Tuning a nanobody against a DUF2750 protein

The target was a DUF2750 domain-containing protein from Gammaproteobacteria: MRYTPTESEYAAVPRMSDGERLDYFLTRVFETDEVWFLKNPMRPFERSLGGTIYLPVWPYRRFASEAALEQWQDCVPSSVSLDHYLEIMLAEQVSPGALIEIMPRGEAAGCVITPVRLRSILEAMIDVGSYHLDG

The starting binder was a 117-residue nanobody: QVQLVESGGGLVQSGDSLRLSCTASGRISGFSIMGWYRQAPGKRRELVADIFSAGLTVYADSVKGRFTISRDNTKDTVYLQMNSLKPEDTAVYYCNAYNSGDAEEYWGKGTQVTVSS

The predicted pose of the binder on its target:
Amino acid sequence: MRYTPTESEYAAVPRMSDGERLDYFLTRVFETDEVWFLKNPMRPFERSLGGTIYLPVWPYRRFASEAALEQWQDCVPSSVSLDHYLEIMLAEQVSPGALIEIMPRGEAAGCVITPVRLRSILEAMIDVGSYHLDG
Amino acid sequence: QVQLVESGGGLVQSGDSLRLSCTASGRISGFSIMGWYRQAPGKRRELVADIFSAGLTVYADSVKGRFTISRDNTKDTVYLQMNSLKPEDTAVYYCNAYNSGDAEEYWGKGTQVTVSS
């Protein structure tokens, strides 16, 4: 079981489309049982852009750490298990109306998903225990 | 502005196959997720299968091995090949598409699949 991106994966991230980011995030958090986010300082970090609140997430520590160092220097990387993410964070700790921001790139929001939809996807993946990555 | 149109439903006998298709049209293309849900009378709508633009697939356990989801990203079209149909598969099947750019879901009107014993 791998807990870091390969160098090839790391190099590919800047060119990933929204769909590729979502696929990559989902397959990796399901494999590792880790959802990475930032804390500032005691609460999950959320950012506002254009009146909408976003909570950034990543599939590996390296990406979250890099984001903190480069963009959100008051934050520290943190992770929770997939079960904790589903039962506690998505259910209770995300601000009302906030969107989950998958592996953000630059200042624009990009790849986003509602907590309800993300929970539904993750629960389906856990319940059926099957998925395929094509390509 | 965005319209999902299903086709391929119908009445078949147990053991038969059907192929559903759904095409999205309108101002959005390249949906992050396209998929199929179904709802039988008196039951909640349930996931049948999702397919992601990069190829990840997720299936409900009840259809795994019998149904195959696929998509043609150039046409914003998703397909569901349903083999070895059972009376329990009788439901209205809804196409679903999710756009990660605006975090919005889009639904078709549904197509009836009926499997007689």
């Amino acid at each position: 079981m791998r807990y870091t991106p390969t160098e090839s994966e790391y190099a590919a991230v800047p060119r990933m489309s929204d769909g590729e980011r979502l696929d990559y995030f989902l397959t990796r958090v399901f494999e590792t049982d880790e959802v990475w986010f930032l804390k500032n300082p005691m609460r999950p970090f959320e950012r506002s852009l254009g009146g909408t609140i976003y909570l950034p997430v990543w599939p590996y520590r390296r990406f979250a750490s890099e984001a903190a160092l480069e963009q959100w220097q008051d934050c520290v990387p943190s992770s929770v298990s997939l079960d904790h993410y589903l039962e506690i964070m998505l259910a209770e700790q995300v601000s009302p109306g906030a969107l989950i921001e998958i592996m953000p790139r630059g200042e624009a929001a990009g790849c986003v998903i509602t907590p309800v939809r993300l929970r539904s996807i993750l629960e389906a993946m856990i319940d059926v225990g099957s998925y395929h990555l094509d390509g | 502005q965005v319209q999902l149109v299903e086709s391929g439903g119908g009445l078949v006998q147990s053991g038969d196959s059907l192929r559903l298709s759904c095409t999205a049209s309108g101002r959005i293309s390249g949906f992050s997720i396209m998929g199929w849900y179904r709802q039988a009378p008196g039951k909640r709508r349930e996931l049948v299968a999702d397919i992601f633009s990069a190829g990840l697939t997720v299936y409900a356990d009840s259809v795994k091995g019998r149904f195959t989801i696929s998509r043609d990203n150039t046409k914003d079209t998703v397909y569901l090949q349903m083999n070895s149909l059972k009376p329990e598969d009788t439901a209205v099947y809804y196409c679903n598409a999710y756009n990660s750019g605006d975090a919005e879901e889009y639904w078709g009107k549904g197509t009836q699949v009926t499997v007689s014993s």

The site combined a helical surface, including the target's Leu22, Asp23, Leu26, Arg117 and Ile121, with loops around its Val112 and His132. Residues are numbered sequentially along each chain, without an antibody numbering scheme. Every structure and binding outcome here was computed, and none was measured. Each round made substitutions in the parent sequence, meaning the best design up to that point.

Round 1 tried F52I, A54Y and S100F. The binder's Phe52 lay against target Leu22, Asp23, Leu26 and Ile121, and its Ala54 against Glu20 and Asp23. Its Ser100 touched target Cys111 and made a backbone hydrogen bond with Val112. Predicted affinity fell below that of the parent sequence. The variant could not be placed reliably, perhaps because it lost an aromatic contact while adding bulky rings where small residues had fitted.

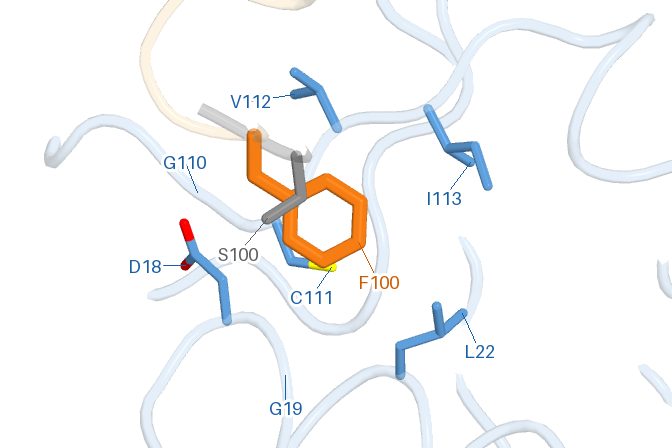
S100F near target Cys111 and Val112, with the old side chain gray, the new one orange and target residues blue. Throughout, dashed lines are the polar contacts of just the one model drawn; only those that persist from model to model count as bonds in the text.

Round 2 paired L56K with S100N. The binder's Leu56 nestled among target Leu26, Thr27, Tyr131 and His132, while its Ser100 bonded to Val112. The interface was predicted to become much weaker, and no dependable binding position emerged. Putting lysine's charge against a largely nonpolar patch was a plausible cost, though the asparagine may have contributed.

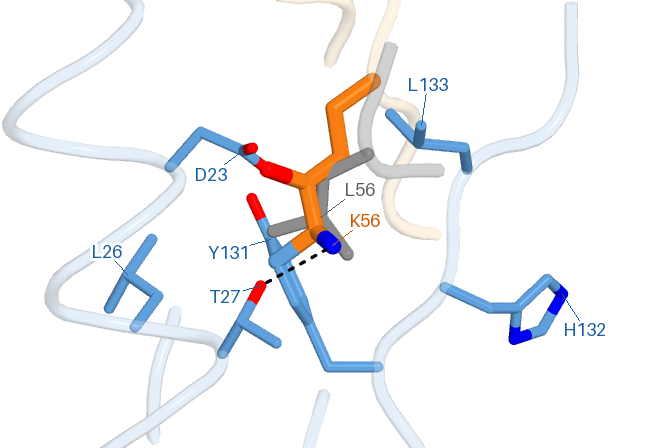
L56K beside target Leu26, Thr27, Tyr131 and His132.

Round 3 brought in S32Y and G55W. The binder's Ser32 only grazed target Leu22, and the backbone of its Gly55 hydrogen-bonded to target Asp23. The pair made the binder less sticky in the prediction, and its placement was uncertain. Glycine permits turns and close approaches that larger residues resist, so tryptophan may have distorted the CDR2 loop.

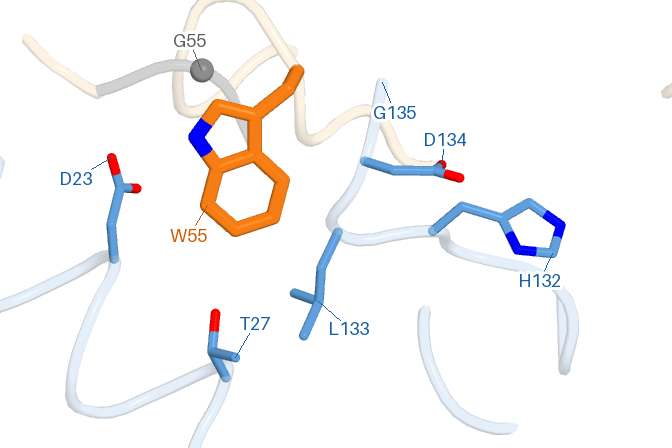
G55W with target Asp23, Leu133 and Asp134.

Round 4 combined F52Y, L56I and S100N. The binder's Phe52 and Leu56 both touched target Leu26, and its Ser100 paired with target Val112. Computed affinity sank far below that of the parent sequence, with no trustworthy structure to inspect. These substitutions looked conservative, but an extra hydroxyl, a shifted branch or a longer side chain could each have spoiled a close fit.

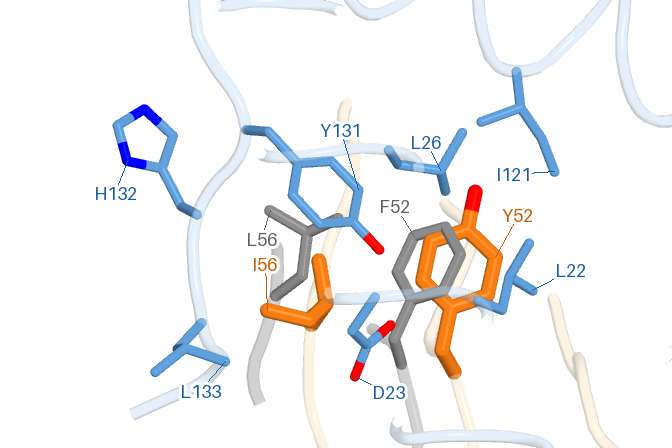
L56I and F52Y among target Leu22, Leu26, Ile121 and Tyr131.

Round 5 tested G30D and T57Q. The binder's Gly30 had no consistent contact, and its Thr57 merely brushed target Ser130, Tyr131 and His132. The modelled interface became stronger, and both substitutions entered the parent sequence. The new Gln57 rested on target His132 and formed a backbone-to-backbone hydrogen bond with it, while binder Asp30 found no steady partner. That suggested a better-seated CDR2, although the two changes were not separated.

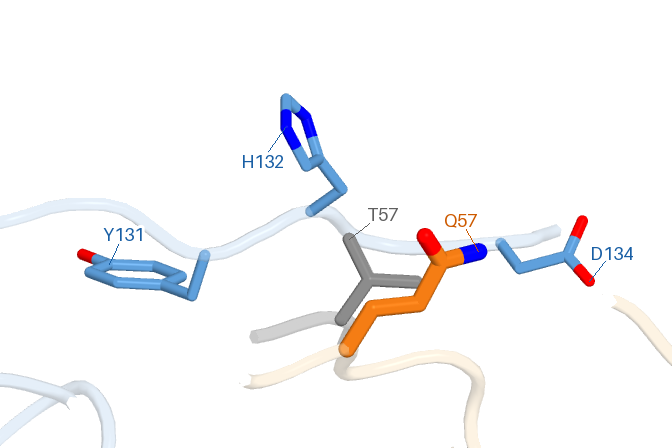
T57Q alongside target Tyr131, His132 and Asp134.

Round 6 introduced D50N, G55V and G101Y. The binder's Asp50 formed a salt bridge with target Arg117, its Gly55 now bonded to the backbone of Asp134, and its Gly101 skimmed Asp18, Gly110 and Val112. The binder was predicted to be far less sticky and had no reliable placement. Valine may have strained the glycine turn, with the lost charge and added tyrosine as other suspects.

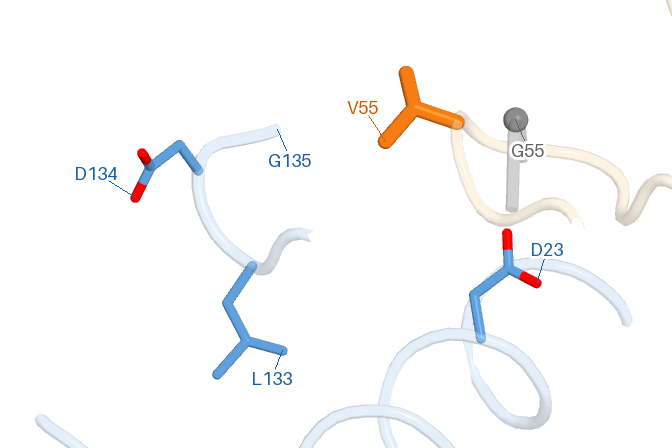
G55V near target Asp23, Leu133 and Asp134.

Round 7 made G55V, L56V and S100F. The old residues used their backbones to bond to target Asp134, Asp23 and Val112, respectively. Expected affinity dropped far below that of the parent sequence, and the binding geometry was unresolved. Even a backbone bond depends on the side chain fitting, and adjacent valines, which branch close to the main chain, may have reshaped CDR2.

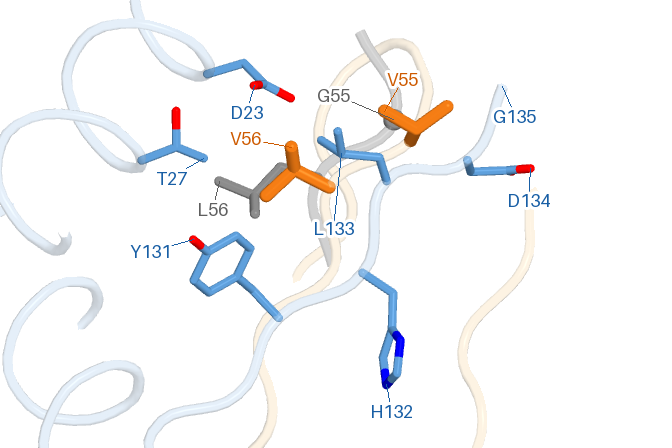
L56V and G55V laid onto the parent's pose, near target Asp23, Tyr131 and Asp134.

Round 8 tried V58M and G101N. The binder's Val58 sat against target Ala124 and Met125, while its Gly101 lightly touched the Val112 loop. The computed interface became weaker. The new Met58 also reached target Ile121, Asn101 stayed peripheral, and binder Ala54 gained a hydrogen bond to target Asp23. However, binder Leu56 and Tyr98 lost their packing against target Thr27 and Arg117, respectively, so the rearrangement may have cost more than it gained.

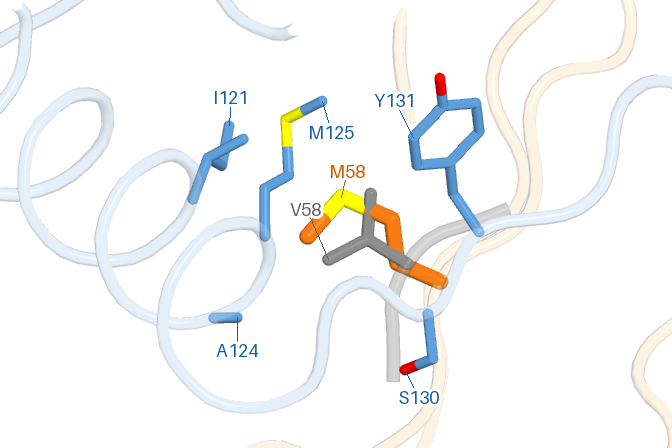
V58M with target Ile121, Ala124 and Met125.

Round 9 joined Y59R to S100M. The binder's Tyr59 leaned on target His132, and its Ser100 held the backbone of Val112. Together they left the binder much less sticky in the prediction, without a convincing bound position. Methionine may have been too long for a spot where two backbones met, and losing the tyrosine ring could also have mattered.

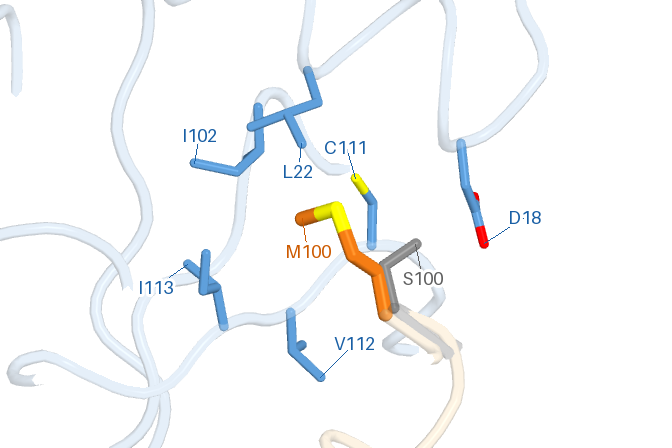
S100M among target Leu22, Cys111, Val112 and Ile113.

Round 10 used Y59L and S100R, revisiting the same contacts with target His132 and Val112. Predicted affinity ended far below that of the parent sequence, and no new contacts could be trusted. Arginine might in principle have paired with the target's nearby Asp18, but its bulk more likely obstructed the close backbone approach.

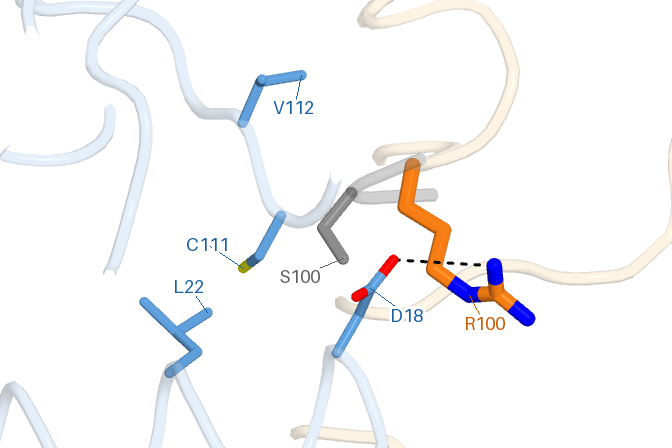
S100R near target Asp18, Cys111 and Val112.

Round 11 tested I33R and I51N. The binder's Ile33 touched target Leu22 and Arg117, whereas its Ile51 had no regular partner on the target. The interface was predicted to weaken greatly, and the complex was poorly defined. The new arginine may have repelled target Arg117. Position 51 usually faces a nanobody's core, so asparagine could also have unsettled the fold.

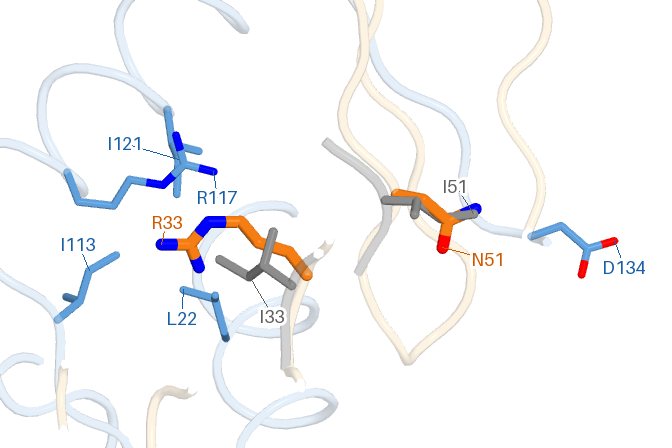
I33R and I51N with target Leu22, Arg117 and Ile121.

Round 12 paired Q57I with G101R. The binder's Gln57 lay on target His132 and bonded to its backbone, while binder Gly101 grazed target Asp18, Gly110 and Val112. The binder was predicted to be far stickier, and both substitutions were carried forward.

The new Ile57 kept the His132 contacts and added packing on target Asp134, and binder Gly55 regained its bond to target Asp23, though contacts with target Thr27 and Val128 were lost. Arg101 made only the glancing contacts glycine had. Isoleucine's preference for an extended backbone may have helped, as might arginine's attraction to an acidic target, but the contacts alone did not explain so large a gain.

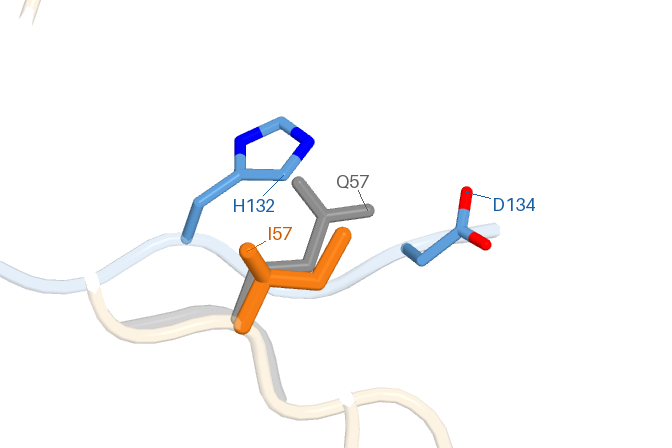
Q57I beside target His132 and Asp134.

Round 13 combined I33V, Y98V and S100P. The binder's Ile33 touched target Arg117. Its Tyr98 lay against target Ile113 and Arg117 and hydrogen-bonded to the backbones of Val112 and Thr114, and its Ser100 also bonded to Val112. Modelled affinity fell far below that of the parent sequence, with no credible placement. Valine lacks tyrosine's reach and hydroxyl, and proline has no backbone NH, so CDR3 probably lost its hold on this loop.

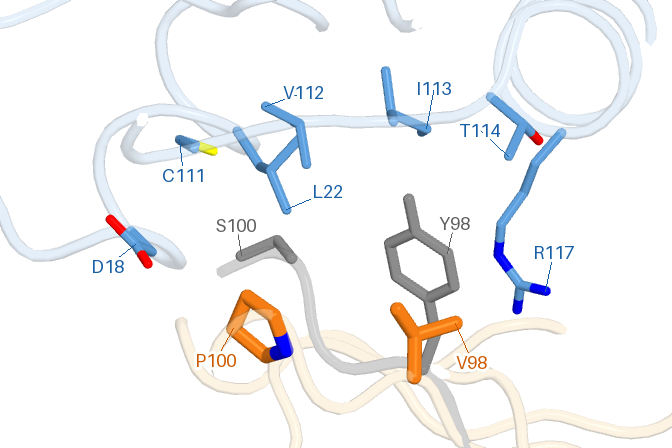
S100P and Y98V laid onto the parent's pose, near target Val112, Ile113 and Arg117.

Round 14 introduced I33N, Y98I and D102E. The binder's Ile33 and Tyr98 both met target Arg117, and its Asp102 just reached Val112. The predicted interface became much weaker and its geometry uncertain. Isoleucine could not have supplied tyrosine's side-chain hydrogen bonds either, though making position 33 polar may have added to the damage.

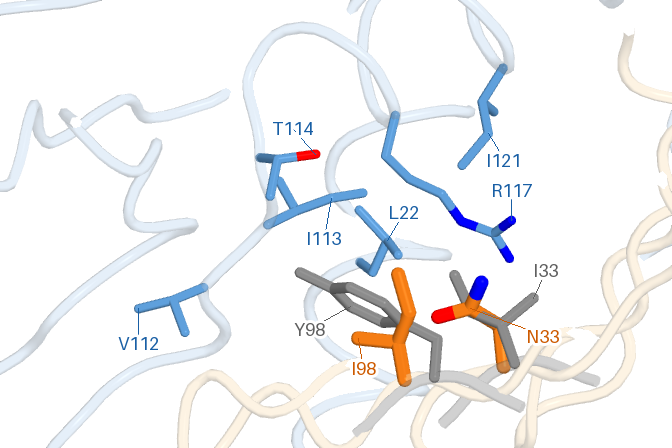
Y98I and I33N among target Leu22, Val112, Ile113 and Arg117.

Round 15 made F52D, S53T and Y59H. The binder's Phe52 covered target Leu22, Leu26 and Ile121, its Ser53 brushed Gly19, and its Tyr59 now only skimmed Ala124 and Val128. The computed binder was far less sticky and could not be positioned with confidence. The likeliest reason was that a small, charged aspartate had replaced a ring on a hydrophobic patch.

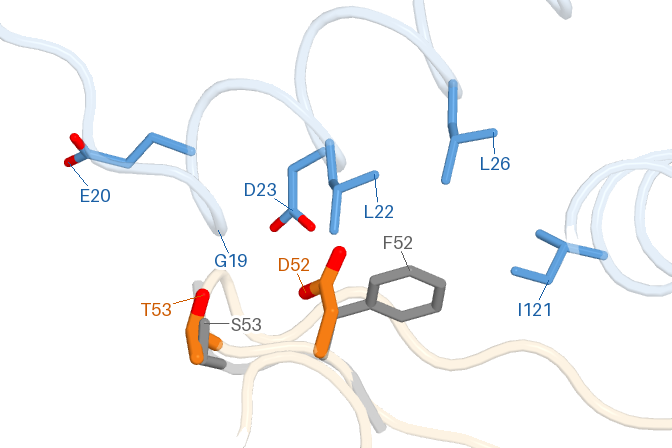
F52D and S53T laid onto the parent's pose, near target Gly19, Leu22, Leu26 and Ile121.

Round 16 tried L56E, V58P and N96P. The binder's Leu56 contacted target Asp23, Leu26, Tyr131 and Leu133, its Val58 met Ala124 and Met125, and its Asn96 hydrogen-bonded to Arg117. Expected affinity sank far below that of the parent sequence, leaving no dependable structure. Glutamate may have been repelled by target Asp23, and the prolines could have disrupted the nanobody's strands.

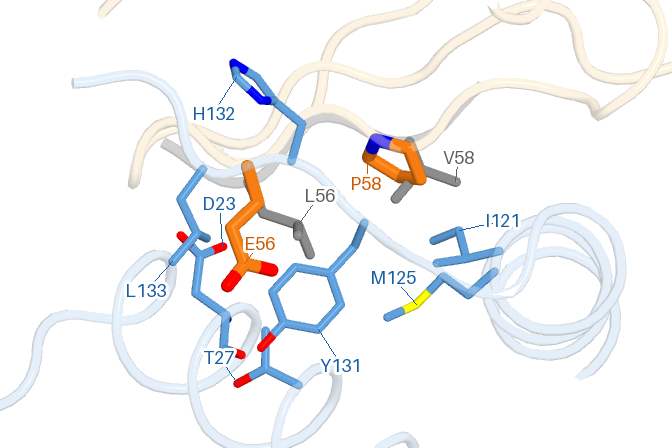
L56E and V58P laid onto the parent's pose, near target Asp23, Met125 and Tyr131.

Round 17 tested S32D, N99R and S100A. The binder's Ser32 grazed target Leu22, its Asn99 had no steady contact, and its Ser100 bonded to Val112. The modelled interface grew stronger, and all three joined the parent sequence.

The new Ala100 kept the backbone bond and packed against target Cys111, consistent with a spot suited to small residues. Binder Asp32 touched target Gly19 and hydrogen-bonded to its backbone, despite the like charge of nearby Asp18, while binder Arg99 found no regular partner. Elsewhere, target Arg117 lost its contact with binder Ile33 and its salt bridge with Asp50, so that bridge was apparently dispensable here. No single substitution could be given the credit.

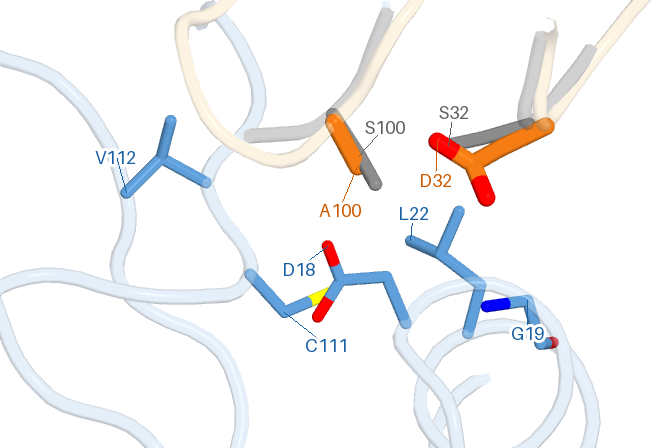
S100A and S32D with target Asp18, Gly19, Cys111 and Val112.

Round 18 paired L56T with N96R. The binder's Leu56 sat among target Asp23, Leu26, Tyr131 and Leu133, and its Asn96 bonded to Arg117. The binder was predicted to be much less sticky, and it adopted a different pose. Its Thr56 now touched target Ala12, while its Arg96 formed a salt bridge with Asp23 and a hydrogen bond with Tyr131. Lost leucine packing and repulsion from target Arg117 may have made the original arrangement unfavorable.

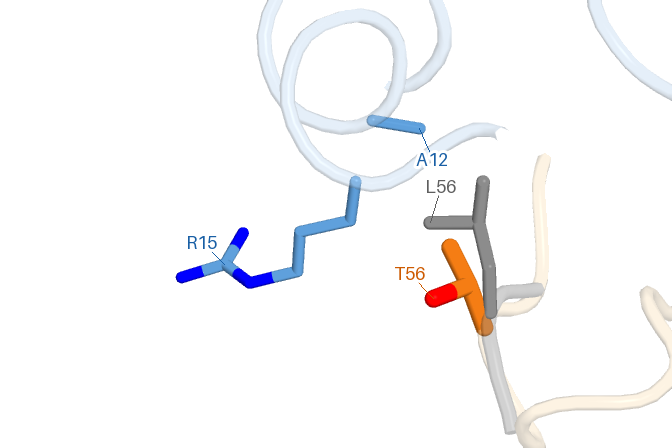
L56T near target Ala12 and Arg15, with the parent laid onto the variant's pose.

The best design overall came from round 17, and was predicted to bind far better than the start, with a confidently modelled interface. It carried G30D, S32D, T57I (by way of glutamine), N99R, S100A and G101R.

Its sequence was: QVQLVESGGGLVQSGDSLRLSCTASGRISDFDIMGWYRQAPGKRRELVADIFSAGLIVYADSVKGRFTISRDNTKDTVYLQMNSLKPEDTAVYYCNAYRARDAEEYWGKGTQVTVSS

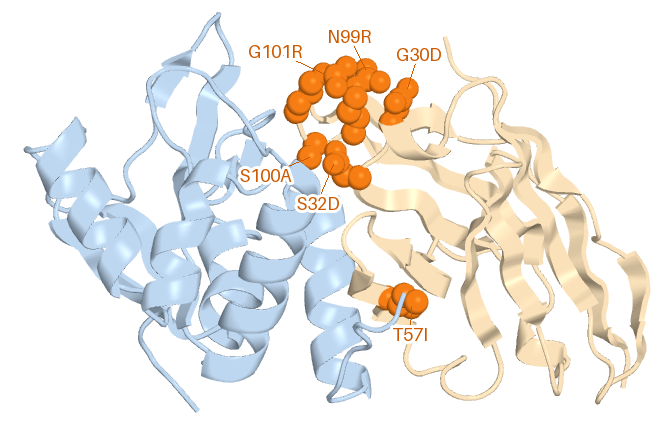
The final complex, with the target pale blue, the binder pale orange and side chains that differ from the start as orange spheres.

Because substitutions always came in groups, the preferences at individual positions remained inferences. In CDR2, the predictions favored a hydrophobic center: binder Phe52 over target Leu22, Leu26 and Ile121, binder Leu56 against target Leu26, Tyr131 and Leu133, and binder Val58 on target Met125. They also favored keeping binder Gly55 in the turn and pairing the backbone at position 57 with target His132, as isoleucine did in the best design.

In CDR3, they favored Tyr98, with both ring and hydroxyl, and a small alanine or serine at position 100 beside the backbone of target Val112. The target's Arg117 was met by polar or acidic partners, the binder's Tyr37, Asn96 and Glu105. New charges were accommodated at the margins, at binder positions 30, 32, 99 and 101.

The predictions argued against charge at binder positions 52 and 56, arginine at 33 or 96, bulk at 55 or 100, and proline in the contacting segments. The designs they favored kept the central hydrophobic side chains and refined the backbone contacts around them.